Scientist: The target is a peptidase inhibitor family I36 protein from Actinomycetes, with this sequence: MRLLKSAAAVALAAGATFAGAASLAPGADAAQPSTAQIAGSSWHGCPWGAVCIYPQDAGYNGDRPSNVYWSYGSHKLYNQYGTHMIVNNQYGGALATLCTGSYGTGCIDWLPAGTAVPAYLTPYNSMLLAPNPAD

The starting design is a 73-residue minibinder: MSELRKEIEFRNGPLEVRGDPGDATYVVLKVSTEKKSSNFILPVTDFDELSAKEFAKEYYEKNKDWFKKLLKQ

This is the structural model for those sequences.
């Protein structure tokens, strides 16, 4: 309804450079037991805590993402052309961005947790996940 | 060292916000130097354009040091 009046209280990325975003990602393991699973739910089939990409020109593909990313740091994109939906279902205000380099360099558009958008992926070769530095 | 600059653009969709189906309003905050730029998507709900742009200005000022580090690469 008229909630989300300041969902834009968007947290900052960790000020860490892209290289620093790869610190000790506790991966999916540390969050599995209870807290992350209880605190939120999947969104368009994207698991709570993850960033998801969907197949080209398929919308949310019946809530079936083609790629699911969990850890902070860069993730290579392979053969991602044209328009794909992206869902950022990470915790807190964590950020996702699309990068022209294959290892999280040249990152251009920063999408906060709790948002979903179509993106033209052809120019991009990696996705970078980063924590909120204010947390 | 290049000066940090901002540009703010108010938009409606295509952006969806968790818990609120349908197109959302948002601002794009572009932060740039002469060499590099990045766009930050800032969802705004129930804001008119002027209020949304003021929010983006505040977000920019609050995070200026982080933006400087980001674009220093």
């Amino acid at each position: 309804m008229r909630l989300l009046k300041s969902a834009a209280a968007v947290a900052l990325a960790a000020g860490a450079t892209f290289a620093g975003a790869a610190s000790l990602a506790p991966g999916a393991d540390a969050a599995q037991p209870s807290t992350a699973q209880i605190a939120g739910s999947s969104w368009h089939g994207c698991p709570w805590g993850a960033v998801c990409i969907y197949p080209q020109d398929a919308g949310y593909n019946g809530d079936r993402p083609s790629n699911v990313y969990w850890s902070y740091g860069s993730h290579k994109l392979y053969n991602q052309y044209g328009t794909h939906m992206i869902v950022n279902n990470q915790y807190g205000g964590a950020l996702a961005t699309l990068c022209t380099g294959s290892y999280g360099t040249g990152c251009i558009d920063w999408l906060p947790a709790g948002t979903a958008v179509p993106a033209y992926l052809t120019p991009y070769n990696s996705m970078l996940l980063a924590p909120n530095p204010a947390d | 060292m290049s000066e940090l600059r901002k540009e703010i653009e108010f938009r409606n969709g295509p952006l969806e916000v968790r818990g609120d189906p349908g197109d959302a309003t948002y601002v794009v905050l572009k932060v740039s130097t002469e060499k590099k730029s990045s766009n930050f998507i800032l969802p705004v709900t129930d804001f008119d354009e002027l209020s949304a742009k003021e929010f983006a200005k505040e977000y920019y000022e609050k995070n200026k040091d982080w933006f400087k580090k980001l674009l220093k690469q």

Where does it sit?

Colleague: Along the target strands bearing Trp110 and Ala116, and against loops bearing Trp43, His44 and Tyr60. All structures and outcomes here are computed predictions, with no experimental confirmation.

Scientist: The first trial is R18P. The binder's loop residue Arg18 lies against target Trp43, Trp48 and Gly114, hydrogen-bonds to Asn89 and pairs backbones with Gly114. Is the variant predicted to bind less well?

Colleague: Yes, far less well. No reliable pose emerges. Proline lacks both arginine's reach and a backbone NH, so it probably cannot sustain those interactions.

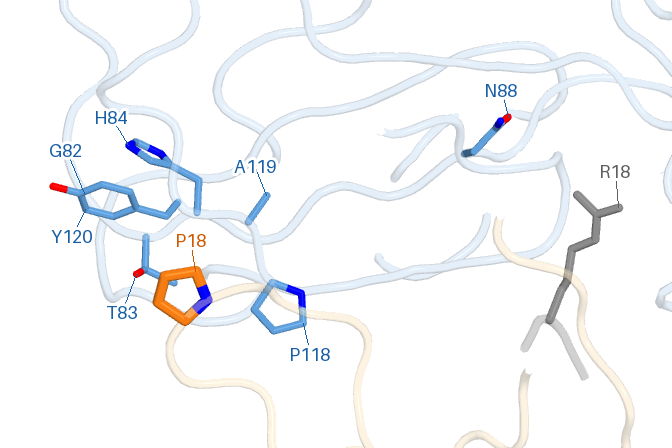
R18P overlaid on the earlier pose, with the old side chain gray, the new one orange and target residues, including His84, Asn88 and Pro118, blue. Throughout, dashed lines are the polar contacts of just the one model drawn; only those that persist from model to model count as bonds in the text.

Scientist: Binder Leu15, in the same loop, touches target Thr115 and Val117. What does L15H do to predicted binding?

Colleague: It impairs it severely, leaving the binder's placement uncertain. A polar ring likely suits valine's hydrophobic surface poorly.

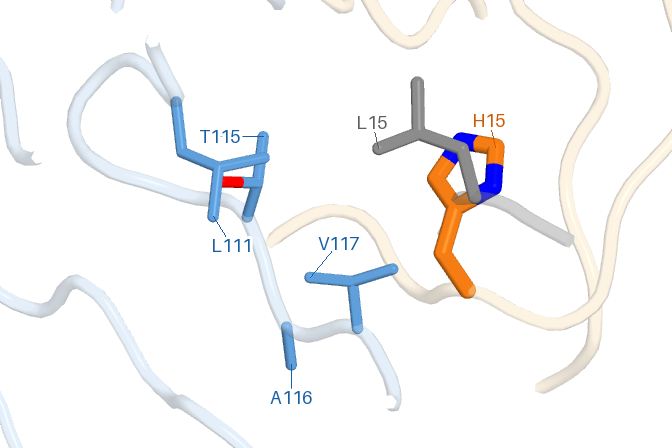
L15H beside target Leu111, Thr115 and Val117.

Scientist: Binder Glu16 rests on target Trp43, hydrogen-bonds to His44 and Tyr60, and pairs backbones with Ala116. Is E16L expected to make a stronger or weaker binder?

Colleague: Weaker, by prediction. In a different pose, leucine keeps the backbone bond and touches target Tyr60 and Ala116. Losing the carboxylate's hydrogen bonds is the likely cost.

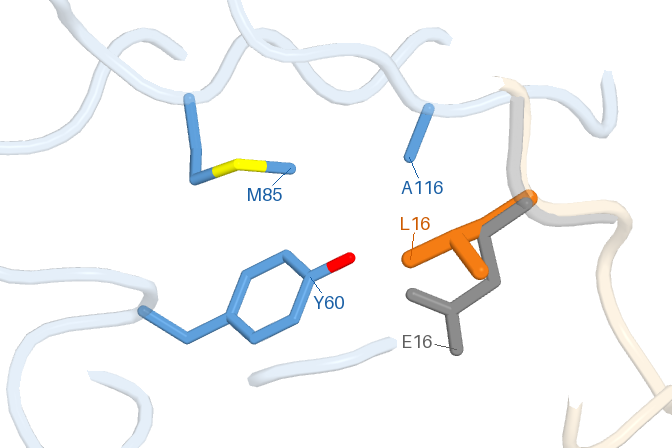
E16L with target Tyr60, Met85 and Ala116, the old binder overlaid on the new pose.

Scientist: The binder's loop residue Asp20 has no stable target contact. Your verdict on D20W: tighter, looser or the same in the model?

Colleague: Much looser, with no dependable pose predicted. The contacts don't explain it; perhaps aspartate helps shape the loop.

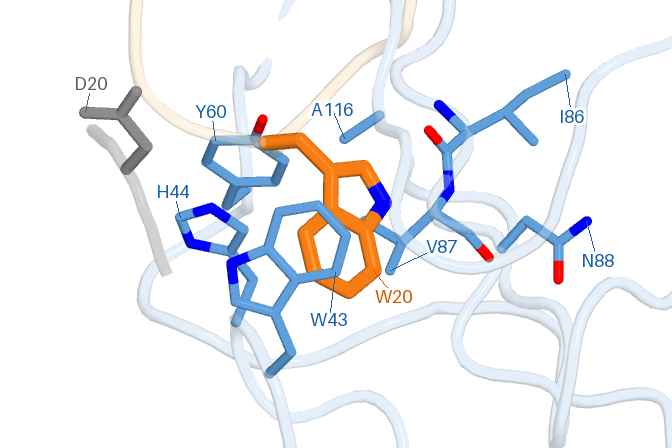
D20W overlaid on the earlier pose, with target Trp43, His44 and Tyr60.

Scientist: Asn63, on the binder's helix, also lacks a stable contact. Would N63A be expected to lose grip?

Colleague: No, its predicted grip tightens, and the substitution is carried forward. The pose shifts, bringing binder Ala63 and Tyr59 against target Pro133 and Ala134. Binder Phe40 gains target Leu95, while binder Ser38 loses its hydrogen bond to target Cys107's backbone. Small, helix-friendly alanine may let the helix settle closer.

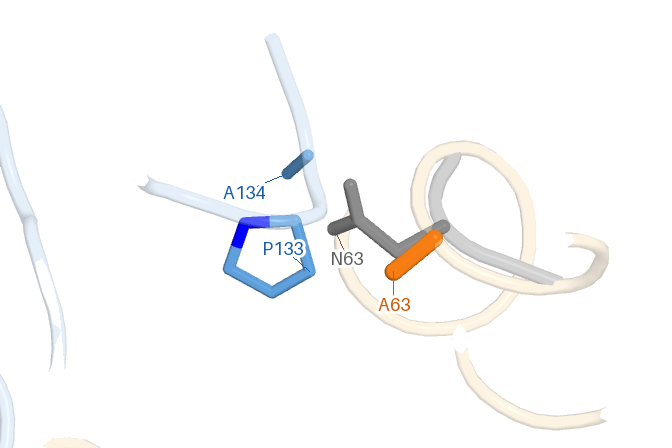
N63A with target Pro133 and Ala134, the old binder overlaid on the new pose.

Scientist: With N63A in place, binder Arg18 retains its partners. Is R18P now tolerated without loss of predicted affinity?

Colleague: No, computed affinity falls sharply. Again no pose is trustworthy, suggesting that the added helix contacts cannot replace arginine's.

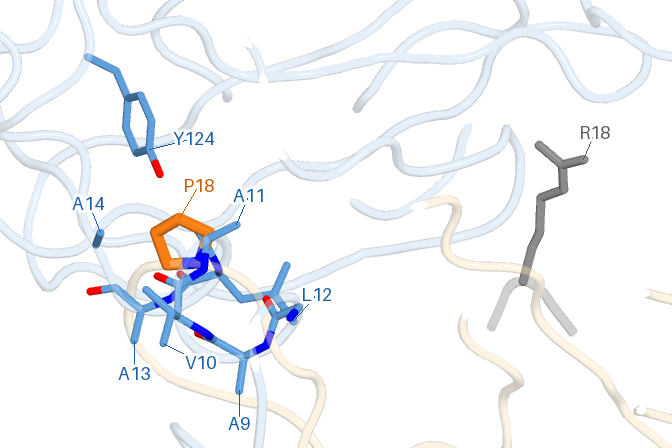
R18P overlaid on the N63A design's pose, with target Val10, Leu12 and Tyr124.

Scientist: The binder's loop residue Pro14 touches target Pro118. Is P14V predicted to bind less well than the best design so far?

Colleague: Yes, by a wide margin, and its placement becomes unclear. Proline's rigid ring may hold the loop in shape.

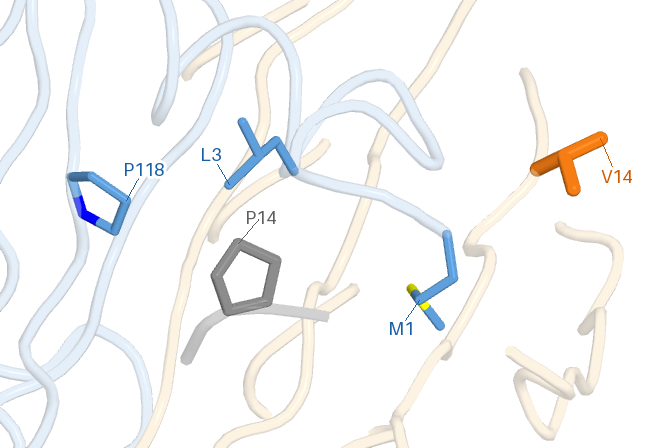
P14V overlaid on the earlier pose, with target Met1, Leu3 and Pro118.

Scientist: Tyr59 on the binder's helix meets target Pro133 and Ala134. Explain what Y59W does.

Colleague: It impairs modelled binding. Tryptophan keeps both partners, but binder Ala63 loses target Ala134, so the larger ring may crowd its neighbor away.

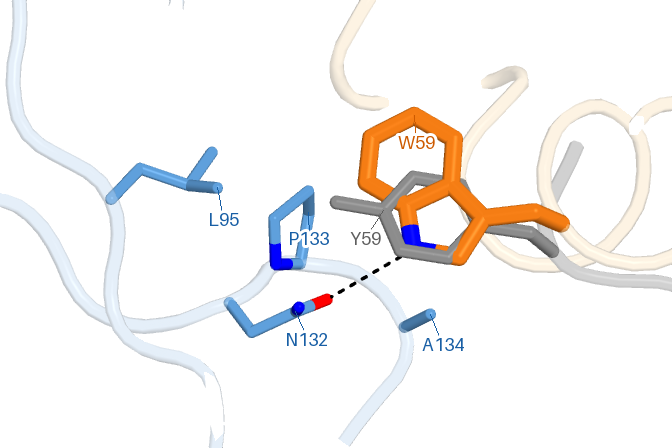
Y59W beside target Leu95, Pro133 and Ala134.

Scientist: Asn12, in the binder's first strand, has no lasting target contact. Does N12K give a stronger or weaker predicted binder?

Colleague: Neither; it is comparable and isn't kept. Lysine finds no partner either, which may be why. Binder Ser38 gains a hydrogen bond to target Ile108's backbone, while binder Ala63 loses target Ala134.

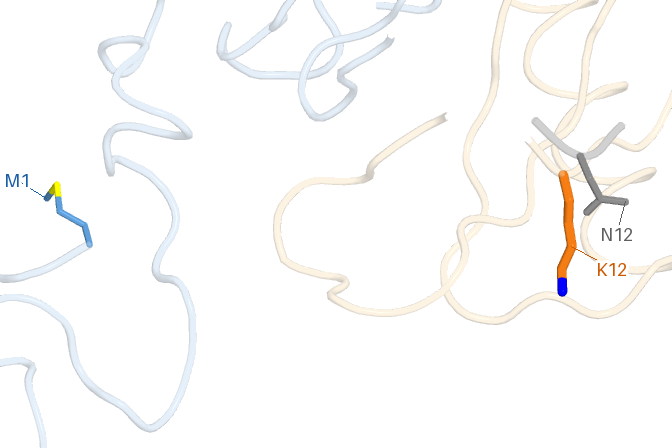
N12K with target Met1.

Scientist: R18L replaces the binder arginine that reaches target Trp43, Trp48, Asn89 and Gly114. What is the computed verdict: tighter, looser or the same?

Colleague: Far looser. The predicted pose shifts, leucine holds no stable contact, and binder Leu15 and Pro43 both lose target Thr115, with Leu15 also leaving target Val117. Hydrophobicity alone apparently cannot replace arginine's length and hydrogen bonding.

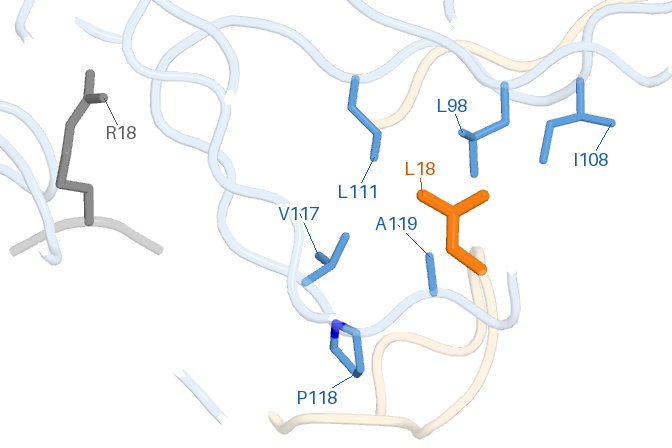
R18L with target Leu111, Val117 and Pro118, the old binder overlaid on the new pose.

Scientist: The binder's helix residue Phe55 touches target Ala8 in the starting design but has no regular partner now. Would F55K loosen the modelled grip?

Colleague: No, it tightens it, so F55K joins N63A in the best design so far. Lysine has no regular partner either, so the contacts offer no explanation. It may suit an exposed helix surface better.

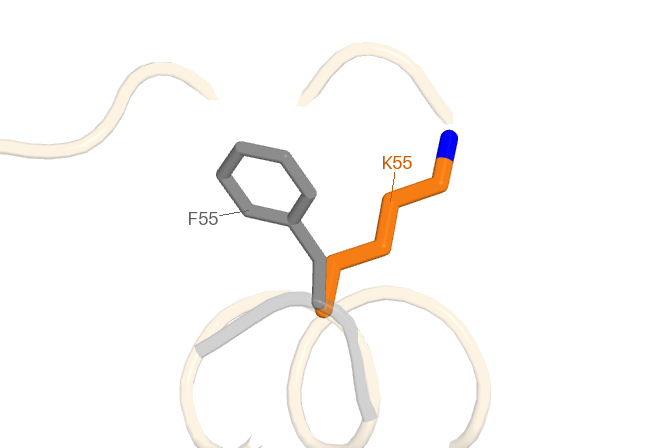
F55K, with no target residue close enough to draw.

Scientist: Back to binder Leu15, against target Thr115 and Val117. Is L15F tolerated?

Colleague: No, much predicted affinity is lost. Phenylalanine keeps target Val117 but trades Thr115 for Leu111. Among other rearrangements, binder Pro14 loses target Pro118, and target Pro112 passes from binder Ile41 to Pro43. The ring is probably too bulky for the loop to seat properly.

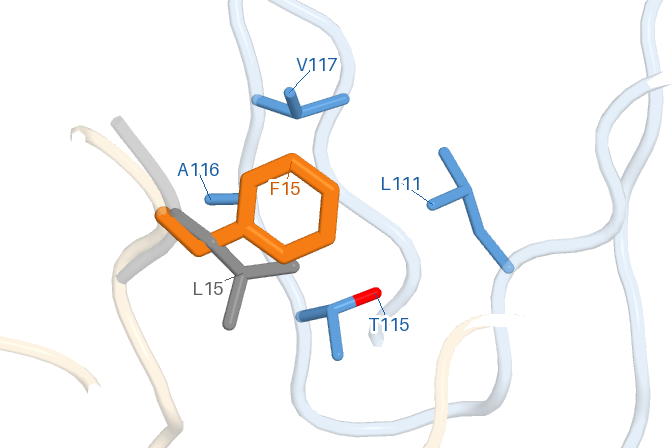
L15F beside target Leu111, Thr115 and Val117.

Scientist: Binder Arg18 now also hydrogen-bonds to target Gln90's backbone. Is R18V expected to bind less well?

Colleague: Yes, far less well, with no convincing pose predicted. Short, nonpolar valine presumably cannot span the target's tryptophans, and its side chain offers no hydrogen bonds.

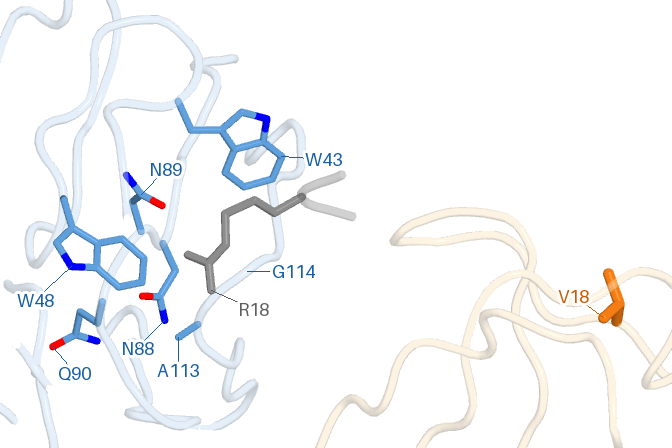
R18V overlaid on the earlier pose, with target Trp43, Trp48 and Asn89.

Scientist: What does P14W do, replacing the binder proline that rests on target Pro118?

Colleague: It greatly impairs predicted binding, and the pose is unresolved. As with valine, the likely problem is losing proline's backbone constraint.

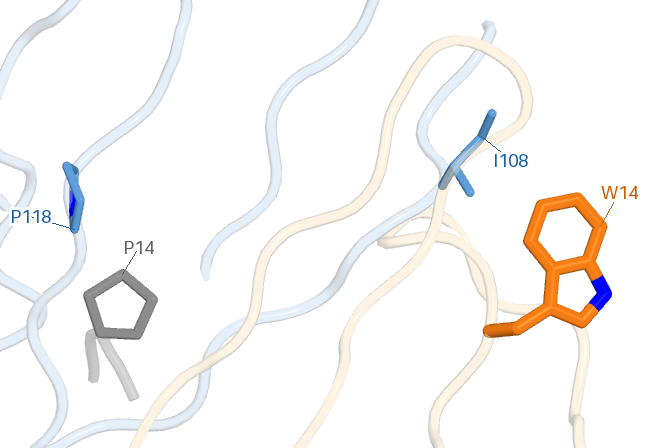
P14W overlaid on the earlier pose, with target Ile108 and Pro118.

Scientist: Lys62 on the binder's helix touches target Ala134. Would you call K62W stronger or weaker in the model?

Colleague: Much weaker, as predicted here. Tryptophan reaches target Pro133 and Ala134, but binder Tyr59 loses both, and binder Phe40 loses target Leu95. The added bulk seems to displace useful packing.

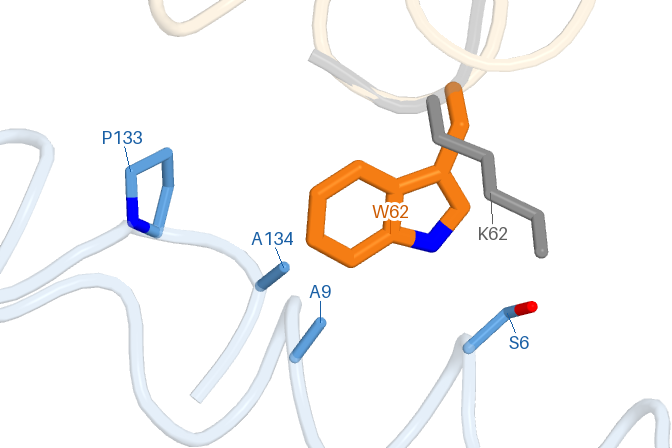
K62W with target Pro133 and Ala134, the old binder overlaid on the new pose.

Scientist: Phe40, on the binder's third strand, nestles against target Leu95 and Trp110. Your verdict on F40N?

Colleague: Far looser predicted binding, without a credible pose. Small, polar asparagine probably cannot cover that hydrophobic patch.

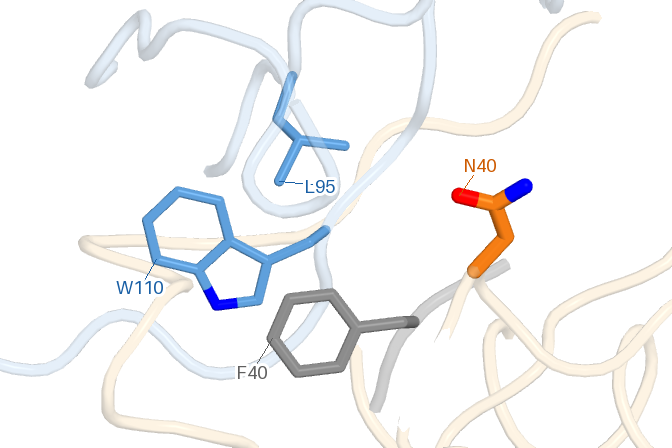
F40N overlaid on the earlier pose, with target Leu95 and Trp110.

Scientist: R18T puts threonine where the binder's arginine meets the target's tryptophans, Asn89, Gln90 and Gly114. Would the computed grip loosen?

Colleague: Yes, greatly, and the placement is uncertain. Threonine can hydrogen-bond, but is likely too short to reach the same partners.

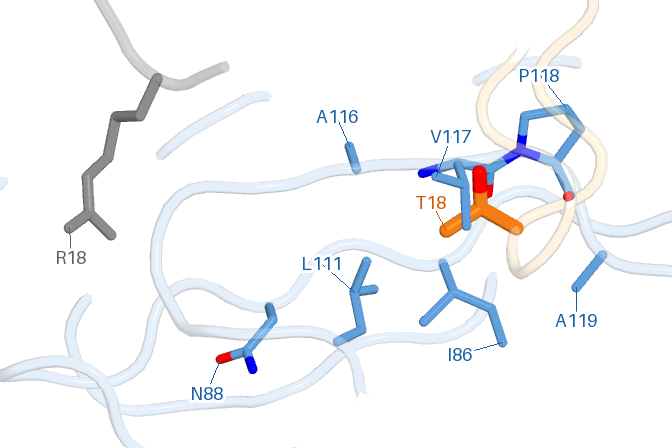
R18T overlaid on the earlier pose, with target Asn88, Leu111 and Ala116.

Scientist: Binder Glu16 engages target Trp43, His44, Tyr60 and Ala116. Is E16D, which keeps the charge, tolerated?

Colleague: No, predicted affinity drops steeply. The pose shifts and aspartate makes no lasting contact. Binder Arg18 loses target Trp43 and Trp48, and binder Leu15 trades target Thr115 for Leu111. Glutamate's extra methylene seems necessary to position the carboxylate.

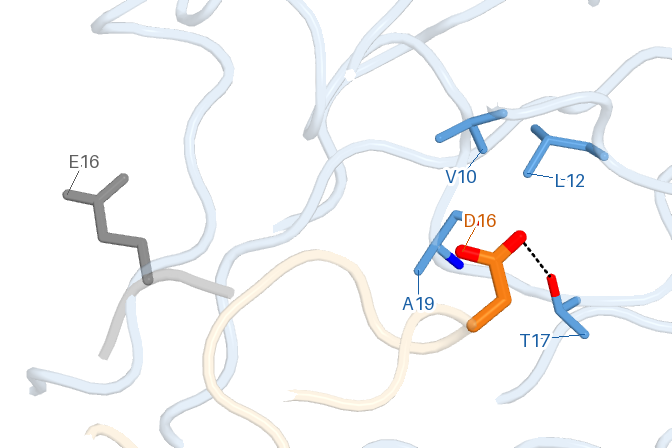
E16D with target Val10, Leu12 and Thr17, the old binder overlaid on the new pose.

Scientist: L15N replaces the binder leucine on target Thr115 and Val117 with a similarly sized residue. Is it predicted to bind less well?

Colleague: Yes, far less well. The binder adopts another pose, where asparagine has no consistent partner. Alongside histidine and phenylalanine, this suggests that both leucine's shape and its hydrophobicity matter.

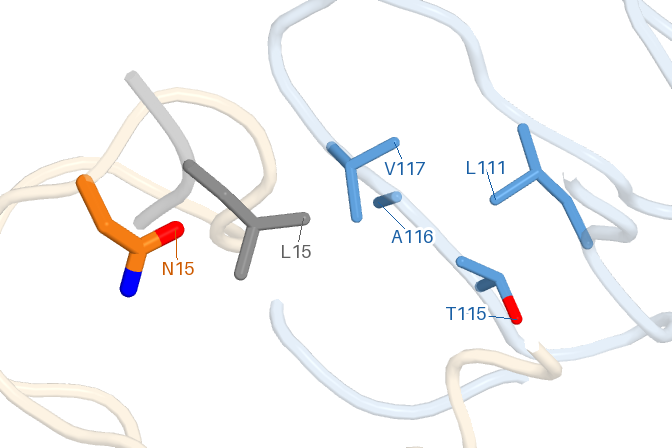
L15N with target Leu111, Thr115 and Val117.

Scientist: Which design is best overall?

Colleague: The one carrying N63A and F55K. It is predicted to bind far better than the start, with a confidently modelled interface: MSELRKEIEFRNGPLEVRGDPGDATYVVLKVSTEKKSSNFILPVTDFDELSAKEKAKEYYEKAKDWFKKLLKQ

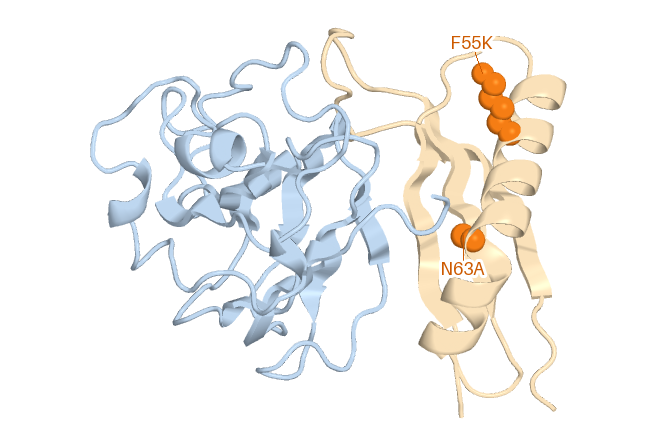
The final complex, with the target pale blue, the binder pale orange and the N63A and F55K side chains as orange spheres.

Scientist: What does this target want from a binder?

Colleague: The predictions favor a precisely fitted binder loop: rigid proline at 14 against target Pro118, aliphatic leucine at 15 against target Thr115 and Val117, glutamate at 16 reaching target His44 and Tyr60, and arginine at 18 spanning target Trp43, Trp48 and Asn89.

They also favor a binder strand whose Asn39 and Ile41 pair with the target's backbone around Trp110, with aromatic Phe40 covering target Leu95 and Trp110. Binder Trp66 and Leu70 add to that patch, though among these positions only 40 is tested. On the binder's helix, they prefer small alanine at 63 and tyrosine at 59 beside target Pro133, and lysine over phenylalanine at 55.

They disfavor shortening the charged side chains at 16 and 18, replacing the proline, adding polarity at 15 or 40 or bulk at 15, and putting tryptophan at 20, 59 or 62. A larger side chain can gain a contact while costing its neighbors theirs.